# Nanobody variants against aspartate 1-decarboxylase

The target was bacterial aspartate 1-decarboxylase.

Target sequence: MQRTVMKSKIHRATVTRADLHYEGSCSIDPELMRAADIVVGEQLHIVNVTNGSRAITYAIEGAPGEIALNGAMAHIGETGDTVILITYAQYDDAELATHTPRVVQVDAANRQRVKASVH

Starting nanobody, numbered sequentially rather than by an antibody scheme: QVQLQESGGGLVQAGGSLRLSCTTSGFIFSFYGMSWFRQAPGEEREFVGAIDAIGSNADYADSVKGRFTISRDNAKNTFYLQMNSLKTEDTAVYYCAKGKRGGYNSDAATDMYWGQGTQVTVSS

Structure prediction before any mutation:
Amino acid sequence: MQRTVMKSKIHRATVTRADLHYEGSCSIDPELMRAADIVVGEQLHIVNVTNGSRAITYAIEGAPGEIALNGAMAHIGETGDTVILITYAQYDDAELATHTPRVVQVDAANRQRVKASVH
Amino acid sequence: QVQLQESGGGLVQAGGSLRLSCTTSGFIFSFYGMSWFRQAPGEEREFVGAIDAIGSNADYADSVKGRFTISRDNAKNTFYLQMNSLKTEDTAVYYCAKGKRGGYNSDAATDMYWGQGTQVTVSS
Repeated sequence: MQRTVMKSKIHRATVTRADLHYEGSCSIDPELMRAADIVVGEQLHIVNVTNGSRAITYAIEGAPGEIALNGAMAHIGETGDTVILITYAQYDDAELATHTPRVVQVDAANRQRVKASVH
Repeated sequence: QVQLQESGGGLVQAGGSLRLSCTTSGFIFSFYGMSWFRQAPGEEREFVGAIDAIGSNADYADSVKGRFTISRDNAKNTFYLQMNSLKTEDTAVYYCAKGKRGGYNSDAATDMYWGQGTQVTVSS
């Protein structure tokens, strides 16, 4: 039996552009895609922390620092909103035994944070 | 199969202009950022510039900034390099490139698909 489990997320990124002019998608900084194991065209779940909206789209390659809501995705958020970008994958029991989801923390400029000690 | 085909190279005098084109097939072009690189004889390939998937942001090497402009037409699966105010040091083979896993601003050591290249020769 395969289960759908969270593979990765980019946690609390800042939307840098929302533009209805383009085809529906989410543009993502390529370094964040690599860190979160997101490939171009992969299904992407977006949770808007600022307004509570949720949507499913796909990832495309953005510029450094970019998190953009393109086309119809511009209806779920605005520039400056805080979002969580989540991917899922299917895992069997053997794969789940060693699965560690990737959590990518970012700063306000969408740069990957250096992990800090917390209590 | 990913295919990248450059065109528009040639001989031009210093101060002149050329427009390079890269036609693409074998992948969903509008999903990927694209890059231009160049290689002069006896040199390593050097980054020229890159553009994101939707064409809203572009980056350039300092040596070409203000003279070269990258654009794309996703309806035609085509990627462009407009080169103005050409200098003799711009003489090189120009390559369009696409990252295999993404990362439109990658160096030549990363996993890339490359075109065959087009020669640009700038005479004084």

All structures and binding outcomes described here were computed, and none was measured experimentally.

## D to S at position 52

Changing D to S at position 52, in CDR2, increased predicted affinity, and this mutant became the parent. Both side chains lay against target G62 and A63, but the aspartate also placed a negative charge near target E66. Serine kept the packing and may have relieved that repulsion in this background.

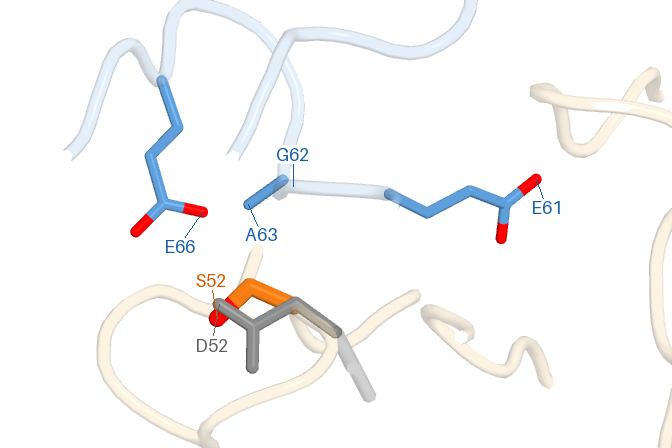
D to S at position 52, with the old side chain in gray, the new one in orange and target E61, G62, A63 and E66 in blue. Throughout, dashed lines are the polar contacts of just the one model drawn; a bond that most other predictions lack is treated as absent in the text.

## F to I at position 31 and G to S at position 33

Two CDR1 edits, F to I at position 31 and G to S at position 33, together scored far below the parent and were dropped. F31 had rested on target V40, Y58 and I60, and the backbones of both binder residues had hydrogen-bonded to target E61. The mutant could not be placed reliably on the target, and the loss could not be assigned to either edit alone.

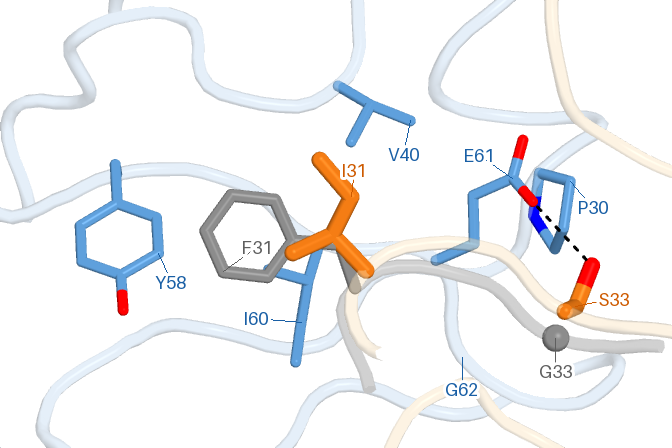
F to I at position 31 and G to S at position 33, with target V40, Y58, I60 and E61.

## S to M at position 52

The calculation strongly disfavored S to M at position 52, so serine stayed. No dependable binding geometry emerged. Serine had fitted closely against target G62 and A63, which suggested that a long methionine lacked room beside this loop.

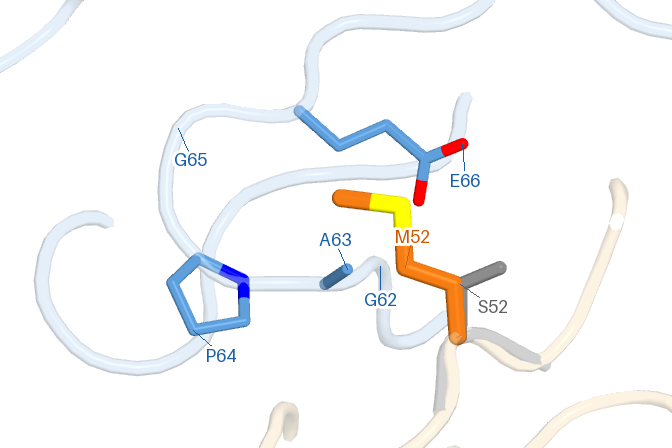
S to M at position 52, overlaid on the parent's pose beside target G62 through E66.

## S to V at position 30

S to V at position 30, in CDR1, was predicted to be very harmful and was not kept. Serine had only grazed target I60, yet the mutant's position on the target became uncertain. So marginal a contact did not explain the loss, although a branched valine might have altered the loop carrying binder F31.

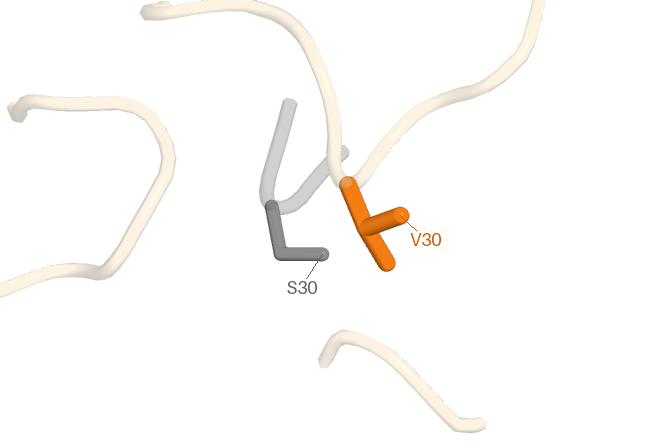
S to V at position 30, with no target residue near enough to be drawn.

## G to W at position 102

Predicted affinity decreased sharply with G to W at position 102, in CDR3, and the parent was retained. Glycine had made only light contact with target V40 and E61, and the mutant gave no trustworthy complex. Tryptophan may have been too large for the space, or the loop may have needed the backbone freedom of glycine.

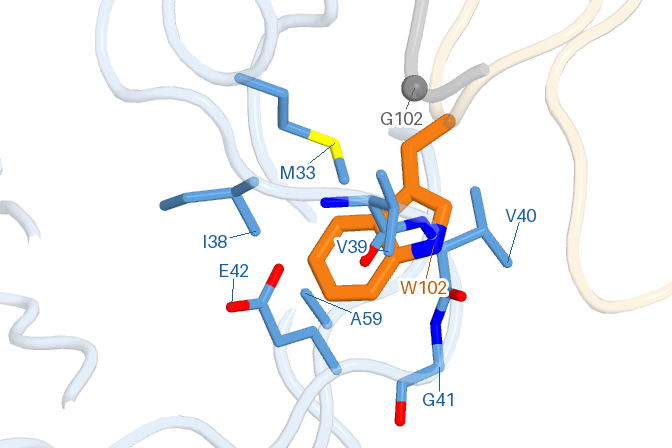
G to W at position 102, overlaid on the parent's pose near target M33, I38, V39, V40 and G41.

## G to S at position 33 and S to T at position 52

The mutant combining G to S at position 33 with S to T at position 52 scored far below the parent and was set aside. Locally, little seemed amiss: S33 kept the backbone hydrogen bond to target E61 and added packing there, while T52 still met target G62 and A63. Elsewhere, however, binder S56 lost a hydrogen bond to target E66, and binder R101 lost a salt bridge to target D37. Extra bulk at either edited site may have shifted the loops.

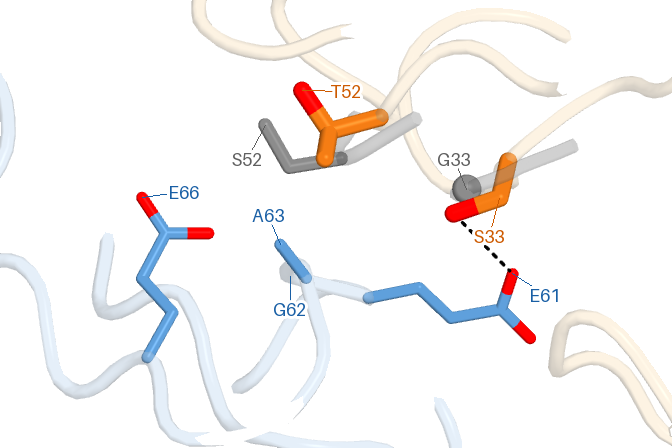
G to S at position 33 and S to T at position 52, with target E61, G62, A63 and E66.

## Y to M at position 32 and N to K at position 57

Pairing Y to M at position 32 with N to K at position 57 was disfavored by the calculation, and neither edit was carried forward. In CDR1, methionine preserved the tyrosine's contact with target V40 and also reached target E61. In CDR2, lysine lay against target A63, as asparagine had. These contacts revealed neither the cause of the decrease nor the edit responsible.

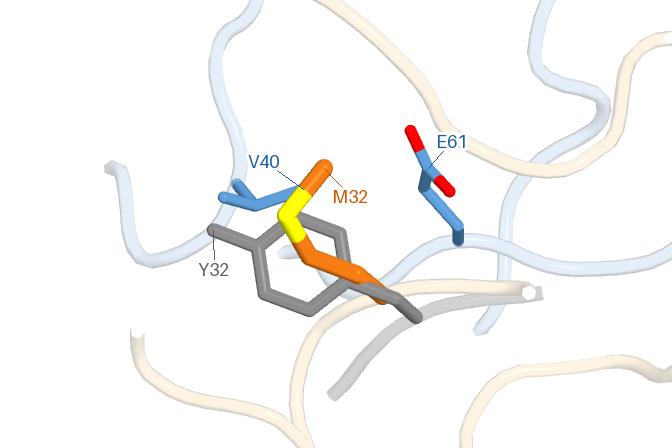
Y to M at position 32, beside target V40 and E61.

## I to V at position 54 and G to Y at position 103

With I to V at position 54 and G to Y at position 103, predicted affinity increased, and both edits passed into the parent. The smaller V54 maintained the CDR2 contact with target Y22. In CDR3, Y103 kept the glycine's backbone hydrogen bond to target E61, while also settling against target M33 and R34 and hydrogen-bonding to the backbone of target I38. A ring tipped with a hydroxyl suited this mix of nonpolar surface and exposed backbone. Tyrosine was therefore a plausible contributor, although the pairing left each edit's share unresolved.

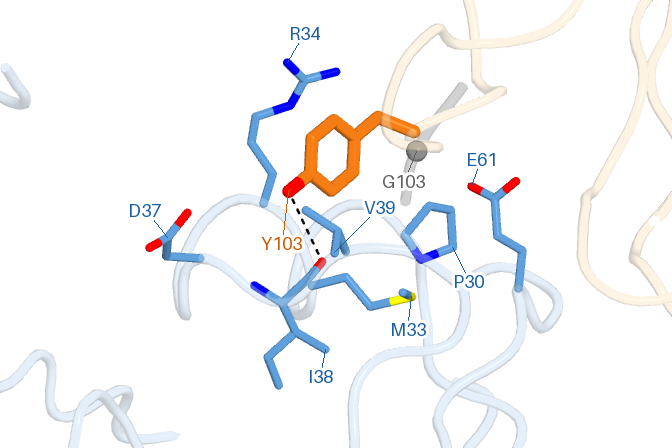
G to Y at position 103, with target M33, R34, I38 and E61.

## Y to L at position 32

Y to L at position 32 was predicted to be harmful, so tyrosine remained. Leucine touched target E61 as well as the original partner, target V40, but the hydrogen bond from binder S56 to target E66 disappeared. As in the earlier methionine mutant, added contact brought no gain. The aromatic ring may have supported the surrounding loops better than an aliphatic chain.

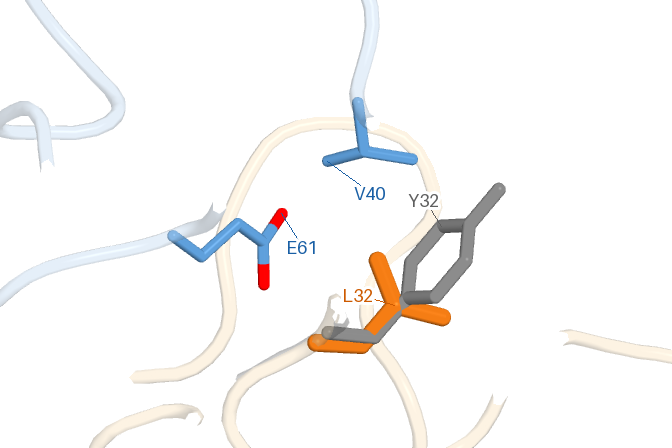
Y to L at position 32, beside target V40 and E61.

## Y to A at position 103

The edit of Y to A at position 103 caused a large decrease in predicted affinity and was discarded. Alanine only brushed target P30, R34 and E61. The close packing against target M33 and R34 was gone, along with the hydrogen bonds to target I38 and E61. This single edit supported the inference that the tyrosine side chain helped anchor CDR3.

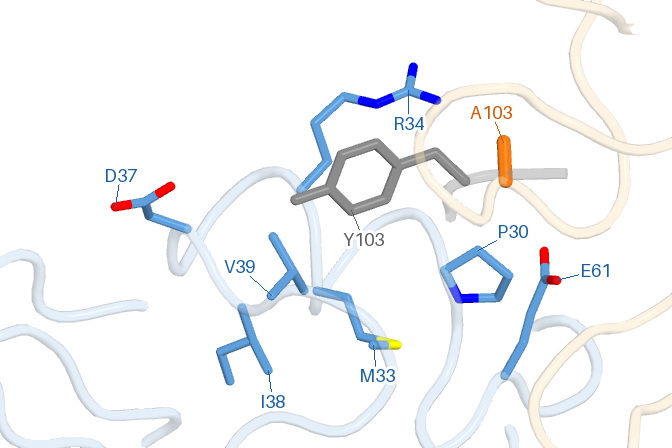
Y to A at position 103, with target P30, M33, R34, I38 and E61.

## N to R at position 57

N to R at position 57 was favored by the calculation and joined the parent. Asparagine had contacted target A63; arginine kept that contact, extended along target P64 and hydrogen-bonded to its backbone. The long side chain, ending in hydrogen-bond donors, probably reached a carbonyl that asparagine could not. Lysine had shown no such bond in the earlier double mutant, so geometry may have mattered more than positive charge.

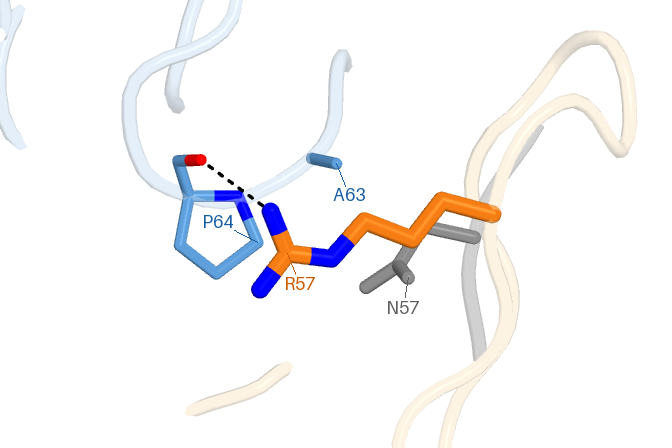
N to R at position 57, beside target A63 and P64.

## F to I at position 31

On its own, F to I at position 31 scored far below the parent, which kept its phenylalanine. Isoleucine still touched target V40 and I60, but lost target G41 and Y58 and the main-chain hydrogen bond with target E61. The broad ring apparently spanned this largely hydrophobic patch and held the binder backbone in register, which a shorter, branched side chain could not do.

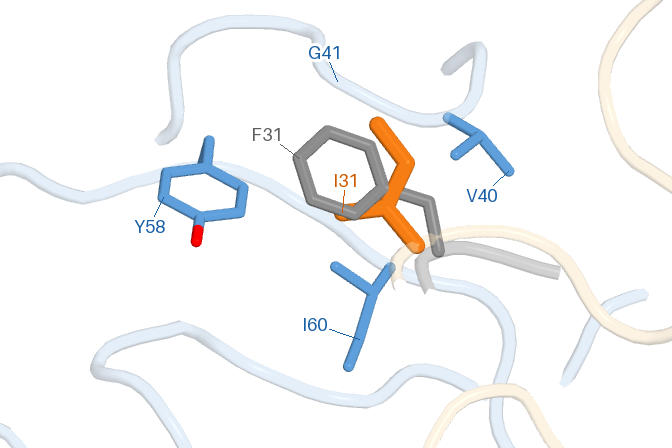
F to I at position 31, with target V40, G41, Y58 and I60.

## V to Y at position 54

V to Y at position 54 was predicted to be very harmful and was not retained. Tyrosine kept the valine's contact with target Y22 and added target I60 and N70, so the contacts alone did not account for the result. Fitting a large ring here may have strained CDR2 or its approach to the target.

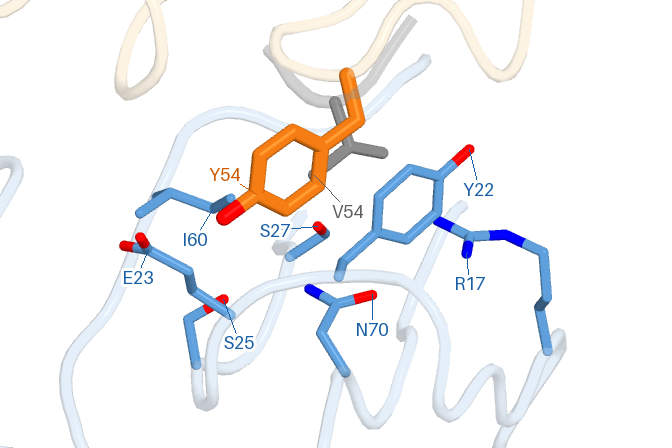
V to Y at position 54, with target R17, Y22, I60 and N70.

## A to L at position 53

Predicted affinity decreased steeply with A to L at position 53, leaving the parent unchanged. Alanine had nestled against target I60 and E61 and shared a main-chain hydrogen bond with the latter. The mutant had no well-defined placement on the target. Because such a bond requires the two backbones to approach closely, leucine probably did not fit.

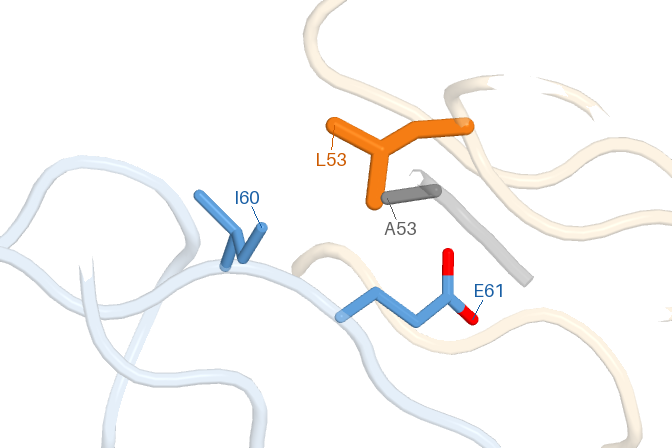
A to L at position 53, beside target I60 and E61.

## V to P at position 54

The calculation disfavored V to P at position 54, and valine was kept. Proline still lay against target Y22, and binder S56 even gained a hydrogen bond to target R17. The contacts offered no explanation, but proline restricts the backbone and removes its amide hydrogen, either of which could have been costly beside binder A53.

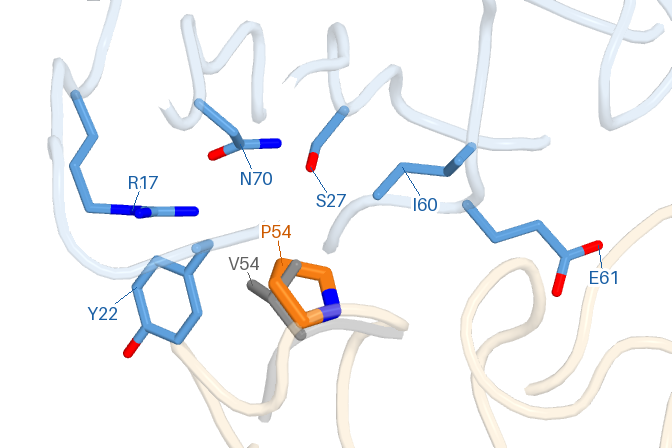
V to P at position 54, with target R17, Y22, I60 and E61.

## S to D at position 52

S to D at position 52, a return to the starting residue, scored above the parent and was adopted. Packing against target G62 and A63 persisted, and the negative charge again sat near target E66. Binder S56 lost its hydrogen bond to that glutamate and came to rest against target R17.

The opposite edit had been favored earlier, so charge repulsion alone could not describe this position. The binder had since acquired V54, R57 and Y103. The nearby R57 may have offset the aspartate's charge, although no mutant isolated that effect.

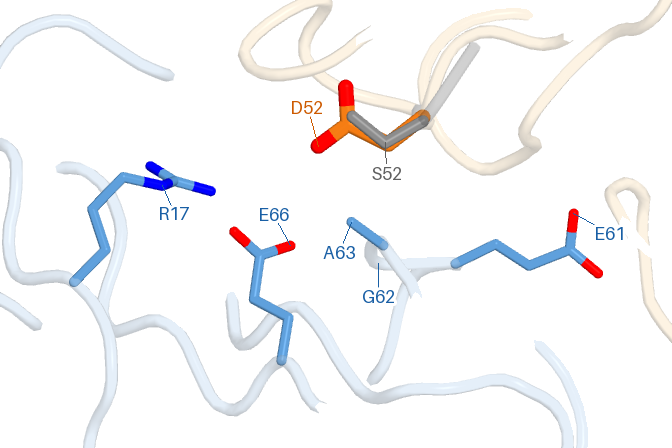
S to D at position 52, with target R17, G62, A63 and E66.

## G to A at position 33

G to A at position 33 decreased predicted affinity and was not carried forward. The backbone hydrogen bond to target E61 survived. However, binder Y103, which in this parent lay against target E61 and G62 and hydrogen-bonded to the G62 backbone, lost those interactions. Even a methyl group thus appeared to disturb CDR3, consistent with the poor results of both double mutants containing S33.

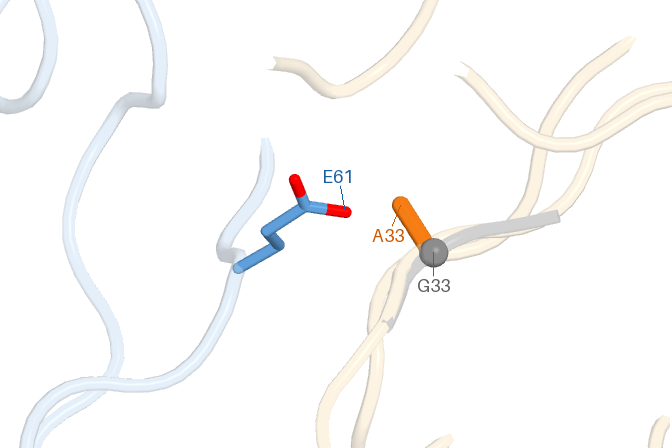
G to A at position 33, beside target E61.

## The resulting design and what the predictions favored

The best design was the mutant that restored D52. It differed from the start by I to V at position 54, N to R at position 57 and G to Y at position 103. Its predicted affinity was far higher, and its interface was modelled with confidence.

Final sequence: QVQLQESGGGLVQAGGSLRLSCTTSGFIFSFYGMSWFRQAPGEEREFVGAIDAVGSRADYADSVKGRFTISRDNAKNTFYLQMNSLKTEDTAVYYCAKGKRGYYNSDAATDMYWGQGTQVTVSS

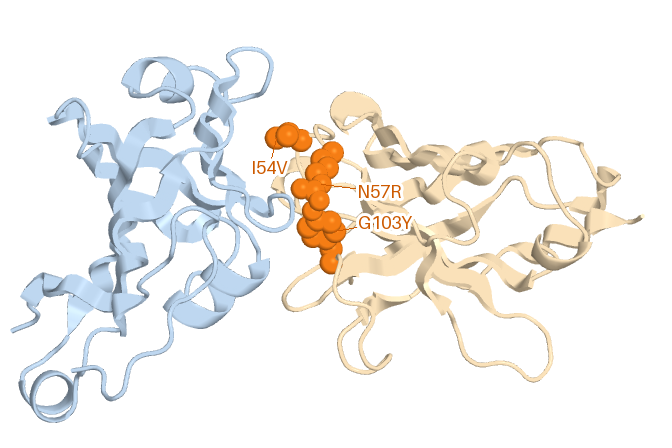
The whole final complex, with the target in pale blue, the binder in pale orange and side chains that differ from the start as orange spheres.

The predictions favored a binder that brought its backbone close to target E61, which in the final model was hydrogen-bonded by the main chain of binder F31, G33, A53 and G102. Small residues suited this close approach: glycine at positions 33 and 102, and alanine at position 53.

Around that center, aromatic side chains were preferred. Binder F31 covered target V40, G41, Y58 and I60, with Y32 alongside on target V40 and E61. Binder Y103 was strongly favored over alanine, although its modelled target partners moved from M33, R34 and I38 to P30 and G62, with E61 involved in both arrangements. Binder Y104 met target D29, P30 and P64, R101 met target R34, and S56 met target R17 and Y22, but these positions were never varied.

In CDR2, the calculation favored a compact aliphatic residue at position 54 against target Y22, and arginine at position 57 reaching the backbone of target P64. Position 52 suited a short polar residue, with the choice of serine or aspartate depending on the rest of the binder. The predictions argued against added bulk at positions 33, 53 and 102, methionine at 52, tyrosine or proline at 54, valine at 30, and removal of the rings at 31, 32 and 103.